Engineer: This patch of bacterial thioredoxin mixes acidic side chains with methionines, valines and exposed backbone. How does a binder accommodate both charge and grease?

The target is: MAQRINKDNFEEKVLKSPLPVLVDFYSDSCIPCKQLSPVLGDIEDEREDTLSVYKVNVNYDMELAEKYDVMGVPALRLFVQGEVKAERAGAAGKADIEAWIDENLK

The starting 83-residue minibinder is: GLSLREFAKYLPAEFLKDPKAFYLKMKRRIKELEKENPEEAEEVRRKFYSFMLNYGHTKDKEVVREKAREFRDELEEIFRKYQ

Predicted complex (target, then binder):
Amino acid sequence: MAQRINKDNFEEKVLKSPLPVLVDFYSDSCIPCKQLSPVLGDIEDEREDTLSVYKVNVNYDMELAEKYDVMGVPALRLFVQGEVKAERAGAAGKADIEAWIDENLK
Amino acid sequence: GLSLREFAKYLPAEFLKDPKAFYLKMKRRIKELEKENPEEAEEVRRKFYSFMLNYGHTKDKEVVREKAREFRDELEEIFRKYQ
Repeated sequence: MAQRINKDNFEEKVLKSPLPVLVDFYSDSCIPCKQLSPVLGDIEDEREDTLSVYKVNVNYDMELAEKYDVMGVPALRLFVQGEVKAERAGAAGKADIEAWIDENLK
Repeated sequence: GLSLREFAKYLPAEFLKDPKAFYLKMKRRIKELEKENPEEAEEVRRKFYSFMLNYGHTKDKEVVREKAREFRDELEEIFRKYQ
């Protein structure tokens, strides 16, 4: 399962990460977010040496959602060397997300 | 351009037309309001992000139109509170 993070450890876990980081913005009442969570867990497990995966609960971290212009959940952000490399909105299947990750990490 | 109070009157149409452009226009106007009335701006900001996070990706036009109108009405109530 992807670890939940917040504003207190976002810099350490995401911005200062030596690996690319996939961040999932979600909310407690979001059914598509619940469906996405196990997909991201599988991706994390398969790529543990090359990609970190975290999630942010927008109900408790609206400032982070605002900073990264999250316009709805679920929302994915791919960070590389502390900067957003790519973003996508909405839920998708594992293959679509993996293709998106691979395209943006080339 | 229009103040936040004037822009909010067009909120349902603006959101339906271009949600990303609407988001940026609202964000800018909330920052402008914050300079004049930080407490009012914070109430508006919370309603705005709640709306966007719940309905920003909703595809059902009937639901979106209804929720955008509800959001506009909530903002107008905030505006009256601070008049």

Analyst: All structures and outcomes here are computed, and none is measured. At the start, the binder's second helix meets target Asp69 and Met71, its third spans target Val58 to Gly72, and the following loop reaches target Ala89. Each step is compared with the working design, the best so far.

Engineer: Binder Leu53 packs against target Val58, Val70 and Gly72. True or false: Leu53→Arg strengthens binding.

Analyst: False; predicted binding gets weaker. No reliable pose emerges, probably because a charge suits those valines poorly.

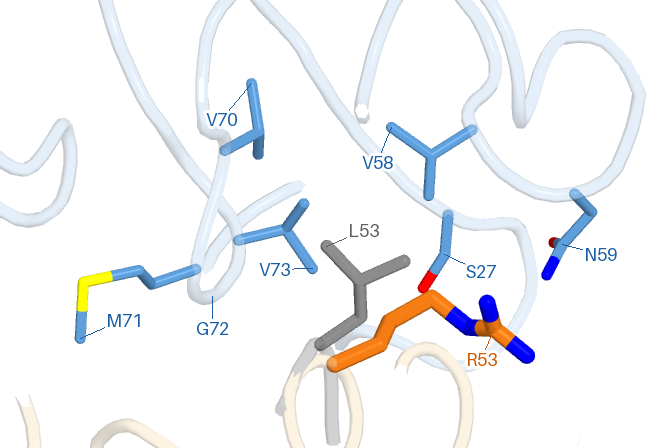
Leu53→Arg near Val58, Val70 and Gly72, with the old side chain gray, the new one orange and target residues blue. Dashes in these pictures mark polar contacts in a single prediction; a bond that most other predictions lack is treated as absent in the text.

Engineer: Binder Tyr10 has no stable target contact, and His57 touches target Gly72 and Ala89. Do Tyr10→Asn and His57→Asn together favour the complex?

Analyst: They are predicted to, and both enter the working design. Asn10 stays uninvolved, while Asn57 keeps target Gly72, loses Ala89 and hydrogen-bonds to the Val73 backbone. That bond may help, but neither mutation is isolated.

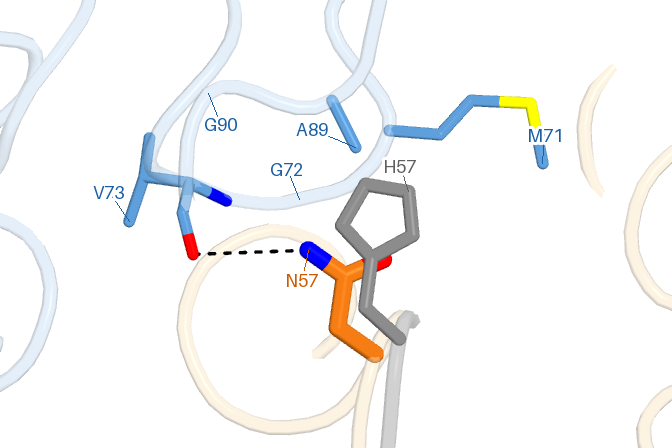
His57→Asn near target Gly72, Val73 and Ala89.

Engineer: Binder Lys27 forms a salt bridge with target Asp69, and Arg45 forms one with Glu66 while touching Met62. Would Lys27→Leu with Arg45→Tyr hurt?

Analyst: Yes, it's predicted to hurt badly. The pose becomes uncertain, plausibly because both target acids lose their positive partners.

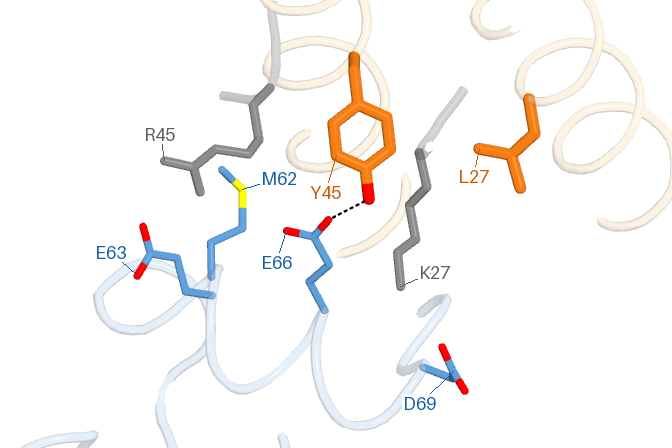
Lys27→Leu and Arg45→Tyr near target Met62, Glu66 and Asp69.

Engineer: Binder Arg46 grazes target Met62, and Asn57 holds Gly72 and the Val73 backbone. Is Arg46→Pro with Asn57→Asp a gain, a loss or neutral?

Analyst: A large predicted loss, with no dependable pose. Proline may distort the third helix, and aspartate's side chain cannot donate a hydrogen bond; either could matter.

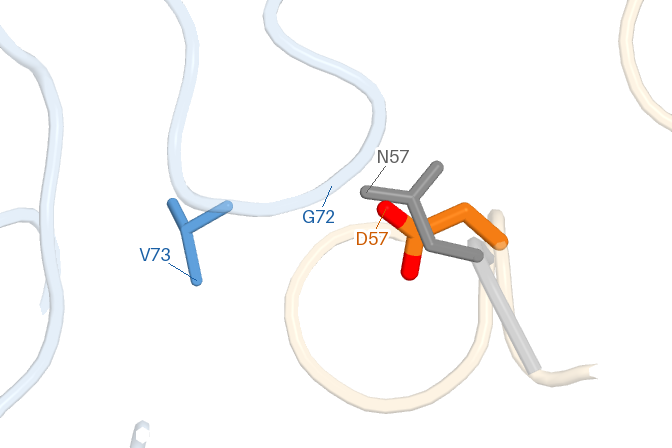
Asn57→Asp beside target Gly72 and Val73.

Engineer: Binder Tyr23 hydrogen-bonds to target Asp69 and packs against it and Met71. True or false: Tyr23→Asn strengthens binding.

Analyst: False; predicted binding gets far weaker, and the docking is unclear. Asparagine is probably too short to replace the ring and its hydroxyl.

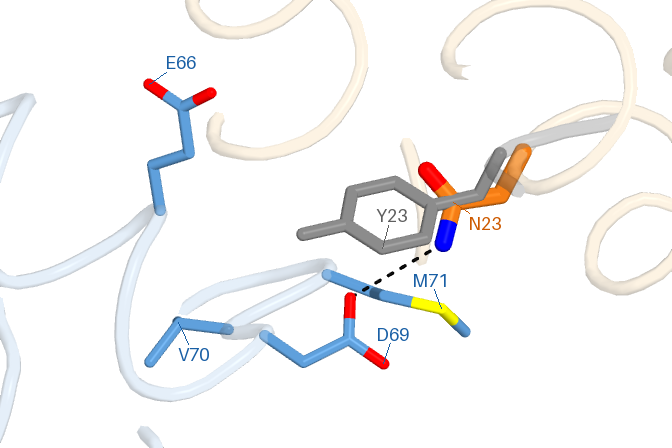
Tyr23→Asn near target Asp69 and Met71.

Engineer: Binder Gly56, in the loop, brushes target Met71. Does Gly56→Glu favour or disfavour the complex?

Analyst: It is predicted to disfavour it. Glu56 finds no lasting partner, and binder Asn57 loses target Gly72 and its Val73 bond, suggesting a displaced loop.

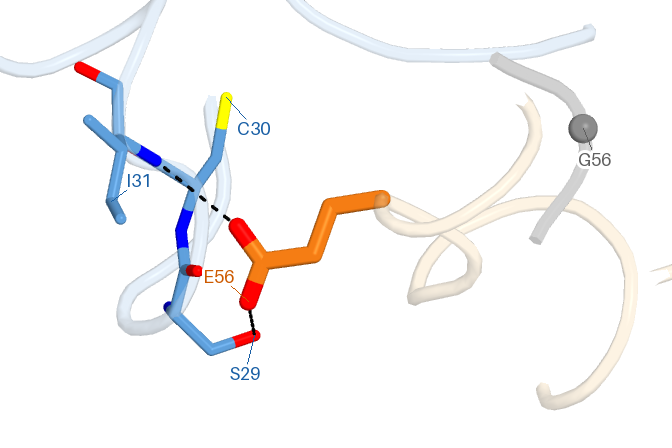
Gly56→Glu near target Ser29, Cys30 and Ile31, with the old binder laid onto the new pose.

Engineer: Binder Tyr23 holds target Asp69 and Met71, while Arg46 skims Met62. Would Tyr23→Asn with Arg46→Trp hurt?

Analyst: Yes, severely in the prediction, leaving no trustworthy pose. Tyr23→Asn does that alone, so we learn only that tryptophan offers no rescue.

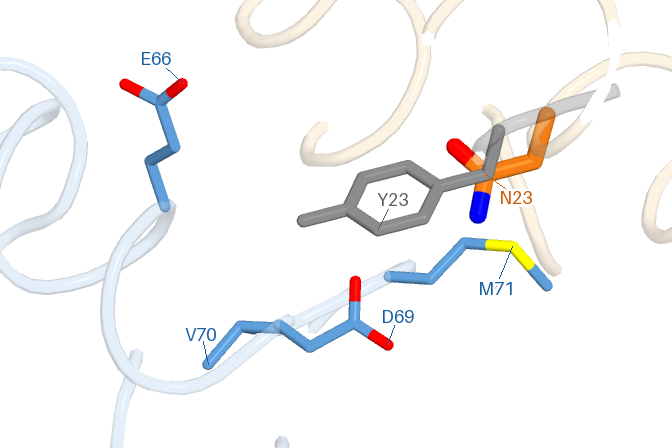
Tyr23→Asn beside target Asp69, Val70 and Met71.

Engineer: Binder Arg45 lies against target Met62 and pairs with Glu66. How would you label Arg45→Met?

Analyst: A predicted loss, without a settled pose. Methionine keeps a long, flexible chain, so the missing charge is the likely cause.

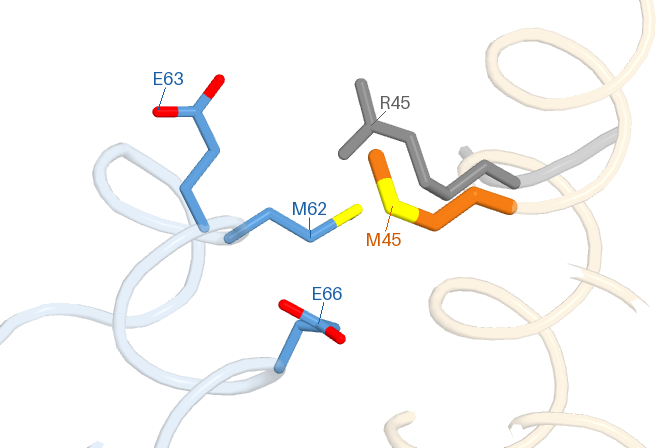
Arg45→Met near target Met62 and Glu66.

Engineer: Binder Gly56 only just reaches target Met71. True or false: Gly56→Ala strengthens binding.

Analyst: False; modelled binding weakens. Ala56 makes no consistent contact. Since glutamate also loses, the loop may need glycine's backbone freedom.

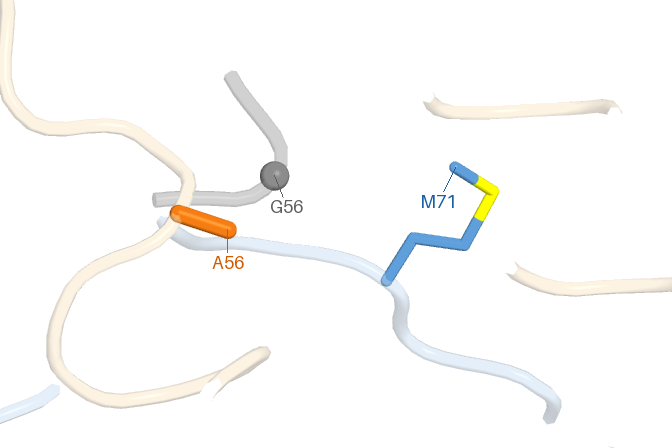
Gly56→Ala near target Met71.

Engineer: Binder Asn57 touches target Gly72 and bonds to the Val73 backbone. Does Asn57→Val favour the complex?

Analyst: No, the prediction disfavours it. Valine keeps only target Gly72, apparently giving up the hydrogen bond with nothing in return.

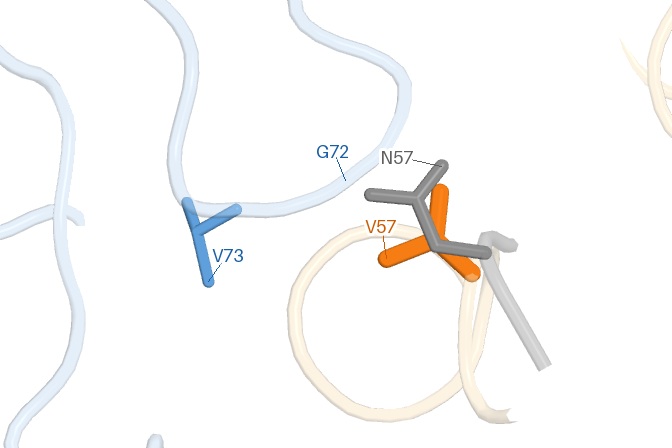
Asn57→Val beside target Gly72 and Val73.

Engineer: Would Asn57→Leu, replacing that same bonded asparagine, hurt?

Analyst: No, it is predicted to help, and Leu57 joins the working design. It packs against target Gly72, Val73 and Ala89. One carbon longer than valine, it seems to reach enough surface to repay the lost bond.

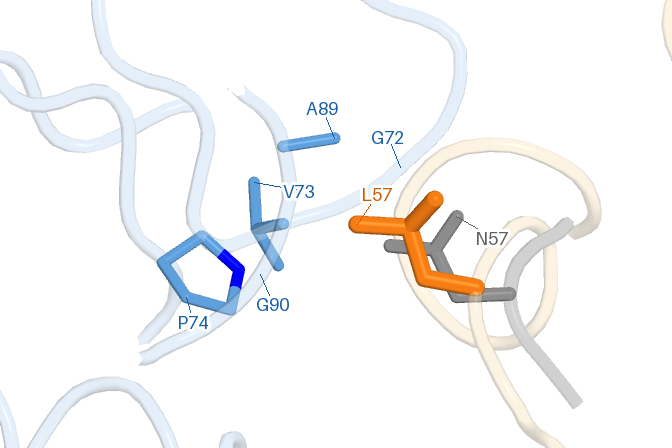
Asn57→Leu near target Gly72, Val73 and Ala89.

Engineer: With Leu57 in place, binder Arg45 still pairs with target Glu66. Is Arg45→Met now a gain, a loss or neutral?

Analyst: A large predicted loss. Methionine merely brushes target Met62 and Glu66, which again points to the salt bridge.

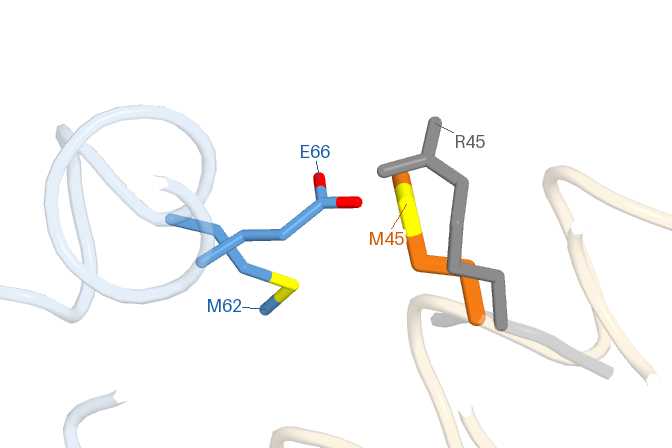
Arg45→Met beside target Met62 and Glu66.

Engineer: Binder Glu74, in the fourth helix, has no regular target contact. True or false: Glu74→Asp strengthens binding.

Analyst: False; computed binding gets weaker. Asp74 makes no regular contact either, yet binder Leu57 loses target Ala89. Local contacts don't explain this, though aspartate generally suits helices less well.

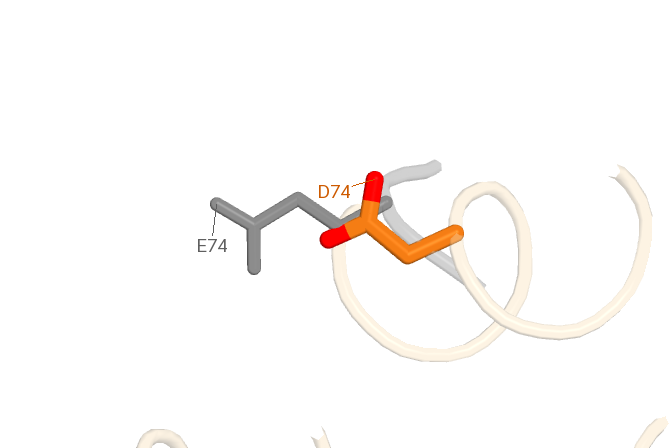
Glu74→Asp, with no target residue close enough to draw.

Engineer: Binder Tyr23 holds target Asp69 and Met71, and Tyr49 rests on Met62 and Glu66. Do Tyr23→Ile and Tyr49→Val together favour the complex?

Analyst: They are predicted to disfavour it strongly, and no convincing pose remains. Smaller, branched side chains probably cover less than the rings, but the blame can't be divided.

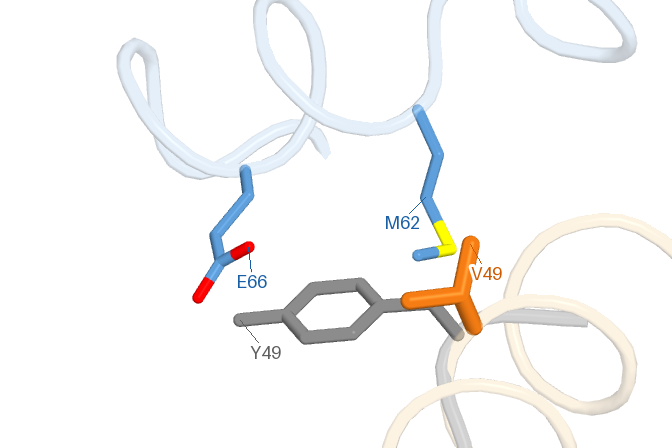
Tyr49→Val near target Met62 and Glu66, with the variant laid onto the earlier design's pose.

Engineer: Would Arg45→Tyr alone hurt, given that arginine's salt bridge to target Glu66?

Analyst: Yes, it's predicted to hurt greatly. Tyr45 packs against target Glu66, and binder Tyr49 gains backbone hydrogen bonds to Ala65 and Glu66. But binder Tyr23 loses target Asp69, and binder Met52 loses target Met71. Without the salt bridge, the interface seems to shift at a net cost.

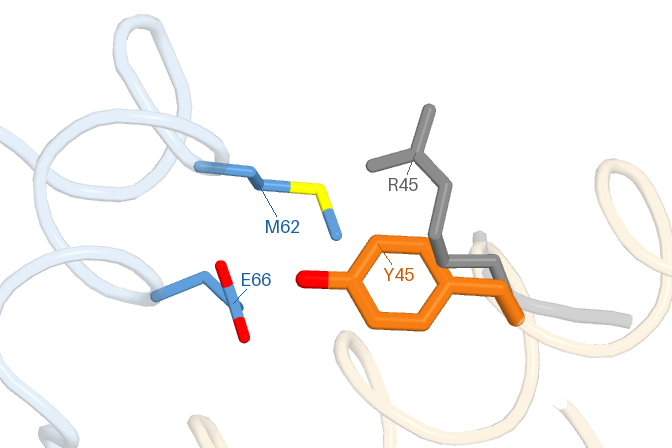
Arg45→Tyr near target Met62 and Glu66.

Engineer: Binder Lys27 pairs with target Asp69. How would you label Lys27→Glu?

Analyst: A large predicted loss, with the pose in doubt. The reversal presumably turns attraction into repulsion.

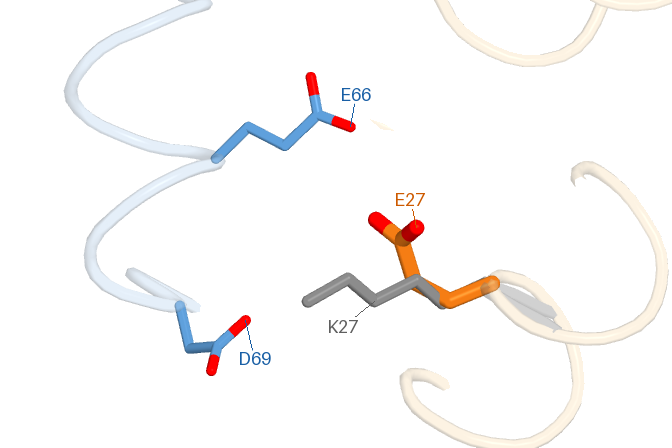
Lys27→Glu near target Glu66 and Asp69, with the variant laid onto the earlier design's pose.

Engineer: Binder Leu24, in the second helix, makes no steady contact with the target. True or false: Leu24→Phe strengthens binding.

Analyst: True, predicted binding improves, and the working design takes Phe24. Its ring packs against target Asp69 and Met71, apparently spanning a gap that leucine cannot.

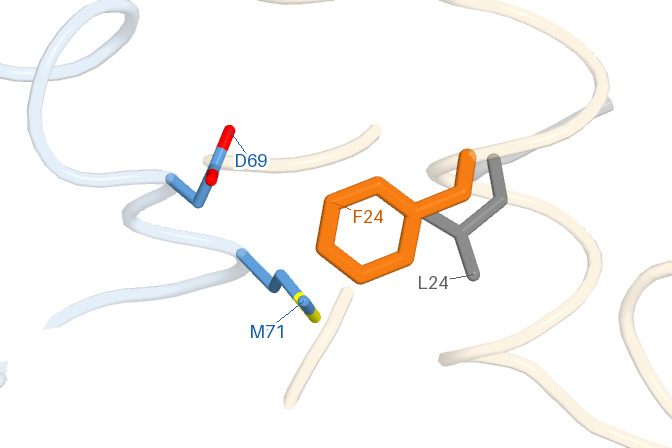
Leu24→Phe near target Asp69 and Met71.

Engineer: Binder Phe24 has those contacts, and Arg46 now rests on target Met62. Do Phe24→Leu and Arg46→Glu together favour the complex?

Analyst: They disfavour it in the prediction. Leu24 loses the ring's contacts, and Glu46 hardly reaches target Met62. Undoing the previous gain could suffice, so glutamate's share is unclear.

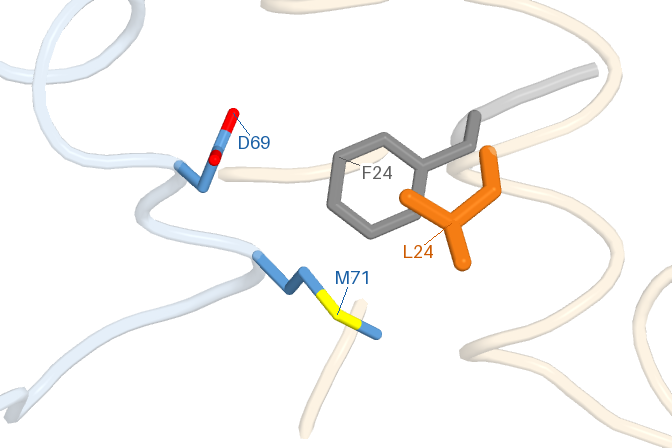
Phe24→Leu beside target Asp69 and Met71.

Engineer: Binder Leu53 sits against target Val58 and Val70. Would Leu53→Phe hurt?

Analyst: No, it is expected to help, and Phe53 is kept. It retains both valines and adds target Met62 and Ala65. Given arginine's result, this hollow seems to reward bulk that is nonpolar.

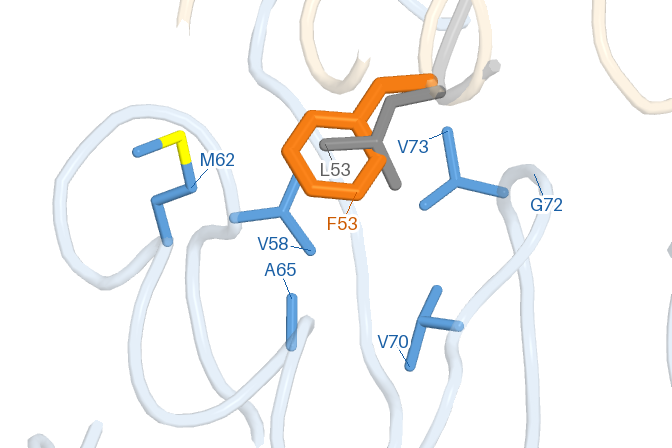
Leu53→Phe among target Val58, Met62, Ala65 and Val70.

Engineer: Which design comes out best overall?

Analyst: The one carrying Tyr10→Asn, Leu24→Phe, Leu53→Phe and His57→Leu. It is predicted to be far better than the start, with a confidently modelled interface.

Its sequence is: GLSLREFAKNLPAEFLKDPKAFYFKMKRRIKELEKENPEEAEEVRRKFYSFMFNYGLTKDKEVVREKAREFRDELEEIFRKYQ

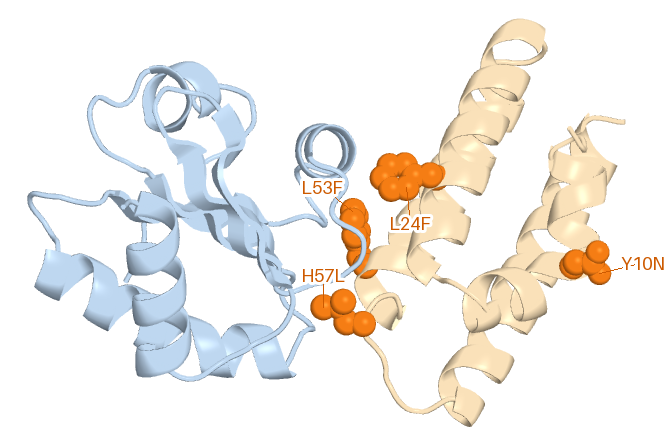
The final complex, with the target pale blue, the binder pale orange and side chains that differ from the start as orange spheres.

Engineer: So what does this target want from a binder?

Analyst: The predictions favour positive charges facing its acids: binder Lys27 at target Asp69, and binder Arg45 at target Glu66. They also favour aromatic cover, with binder Tyr23 and Phe24 over target Asp69 and Met71, and binder Phe53 against target Val58, Met62, Ala65 and Val70. In the loop, they prefer glycine at 56 and a leucine at 57 long enough to reach target Val73 and Ala89. Binder Tyr49 covers target Met62 and Glu66, and binder Lys20 and Met52 flank target Met71, though none of those three is changed alone.

The predictions argue against removing or reversing the salt-bridging charges, shrinking Tyr23, putting charge at 53 or adding a side chain at 56. Even a conservative swap away from the interface, such as Glu74→Asp, can carry a predicted cost.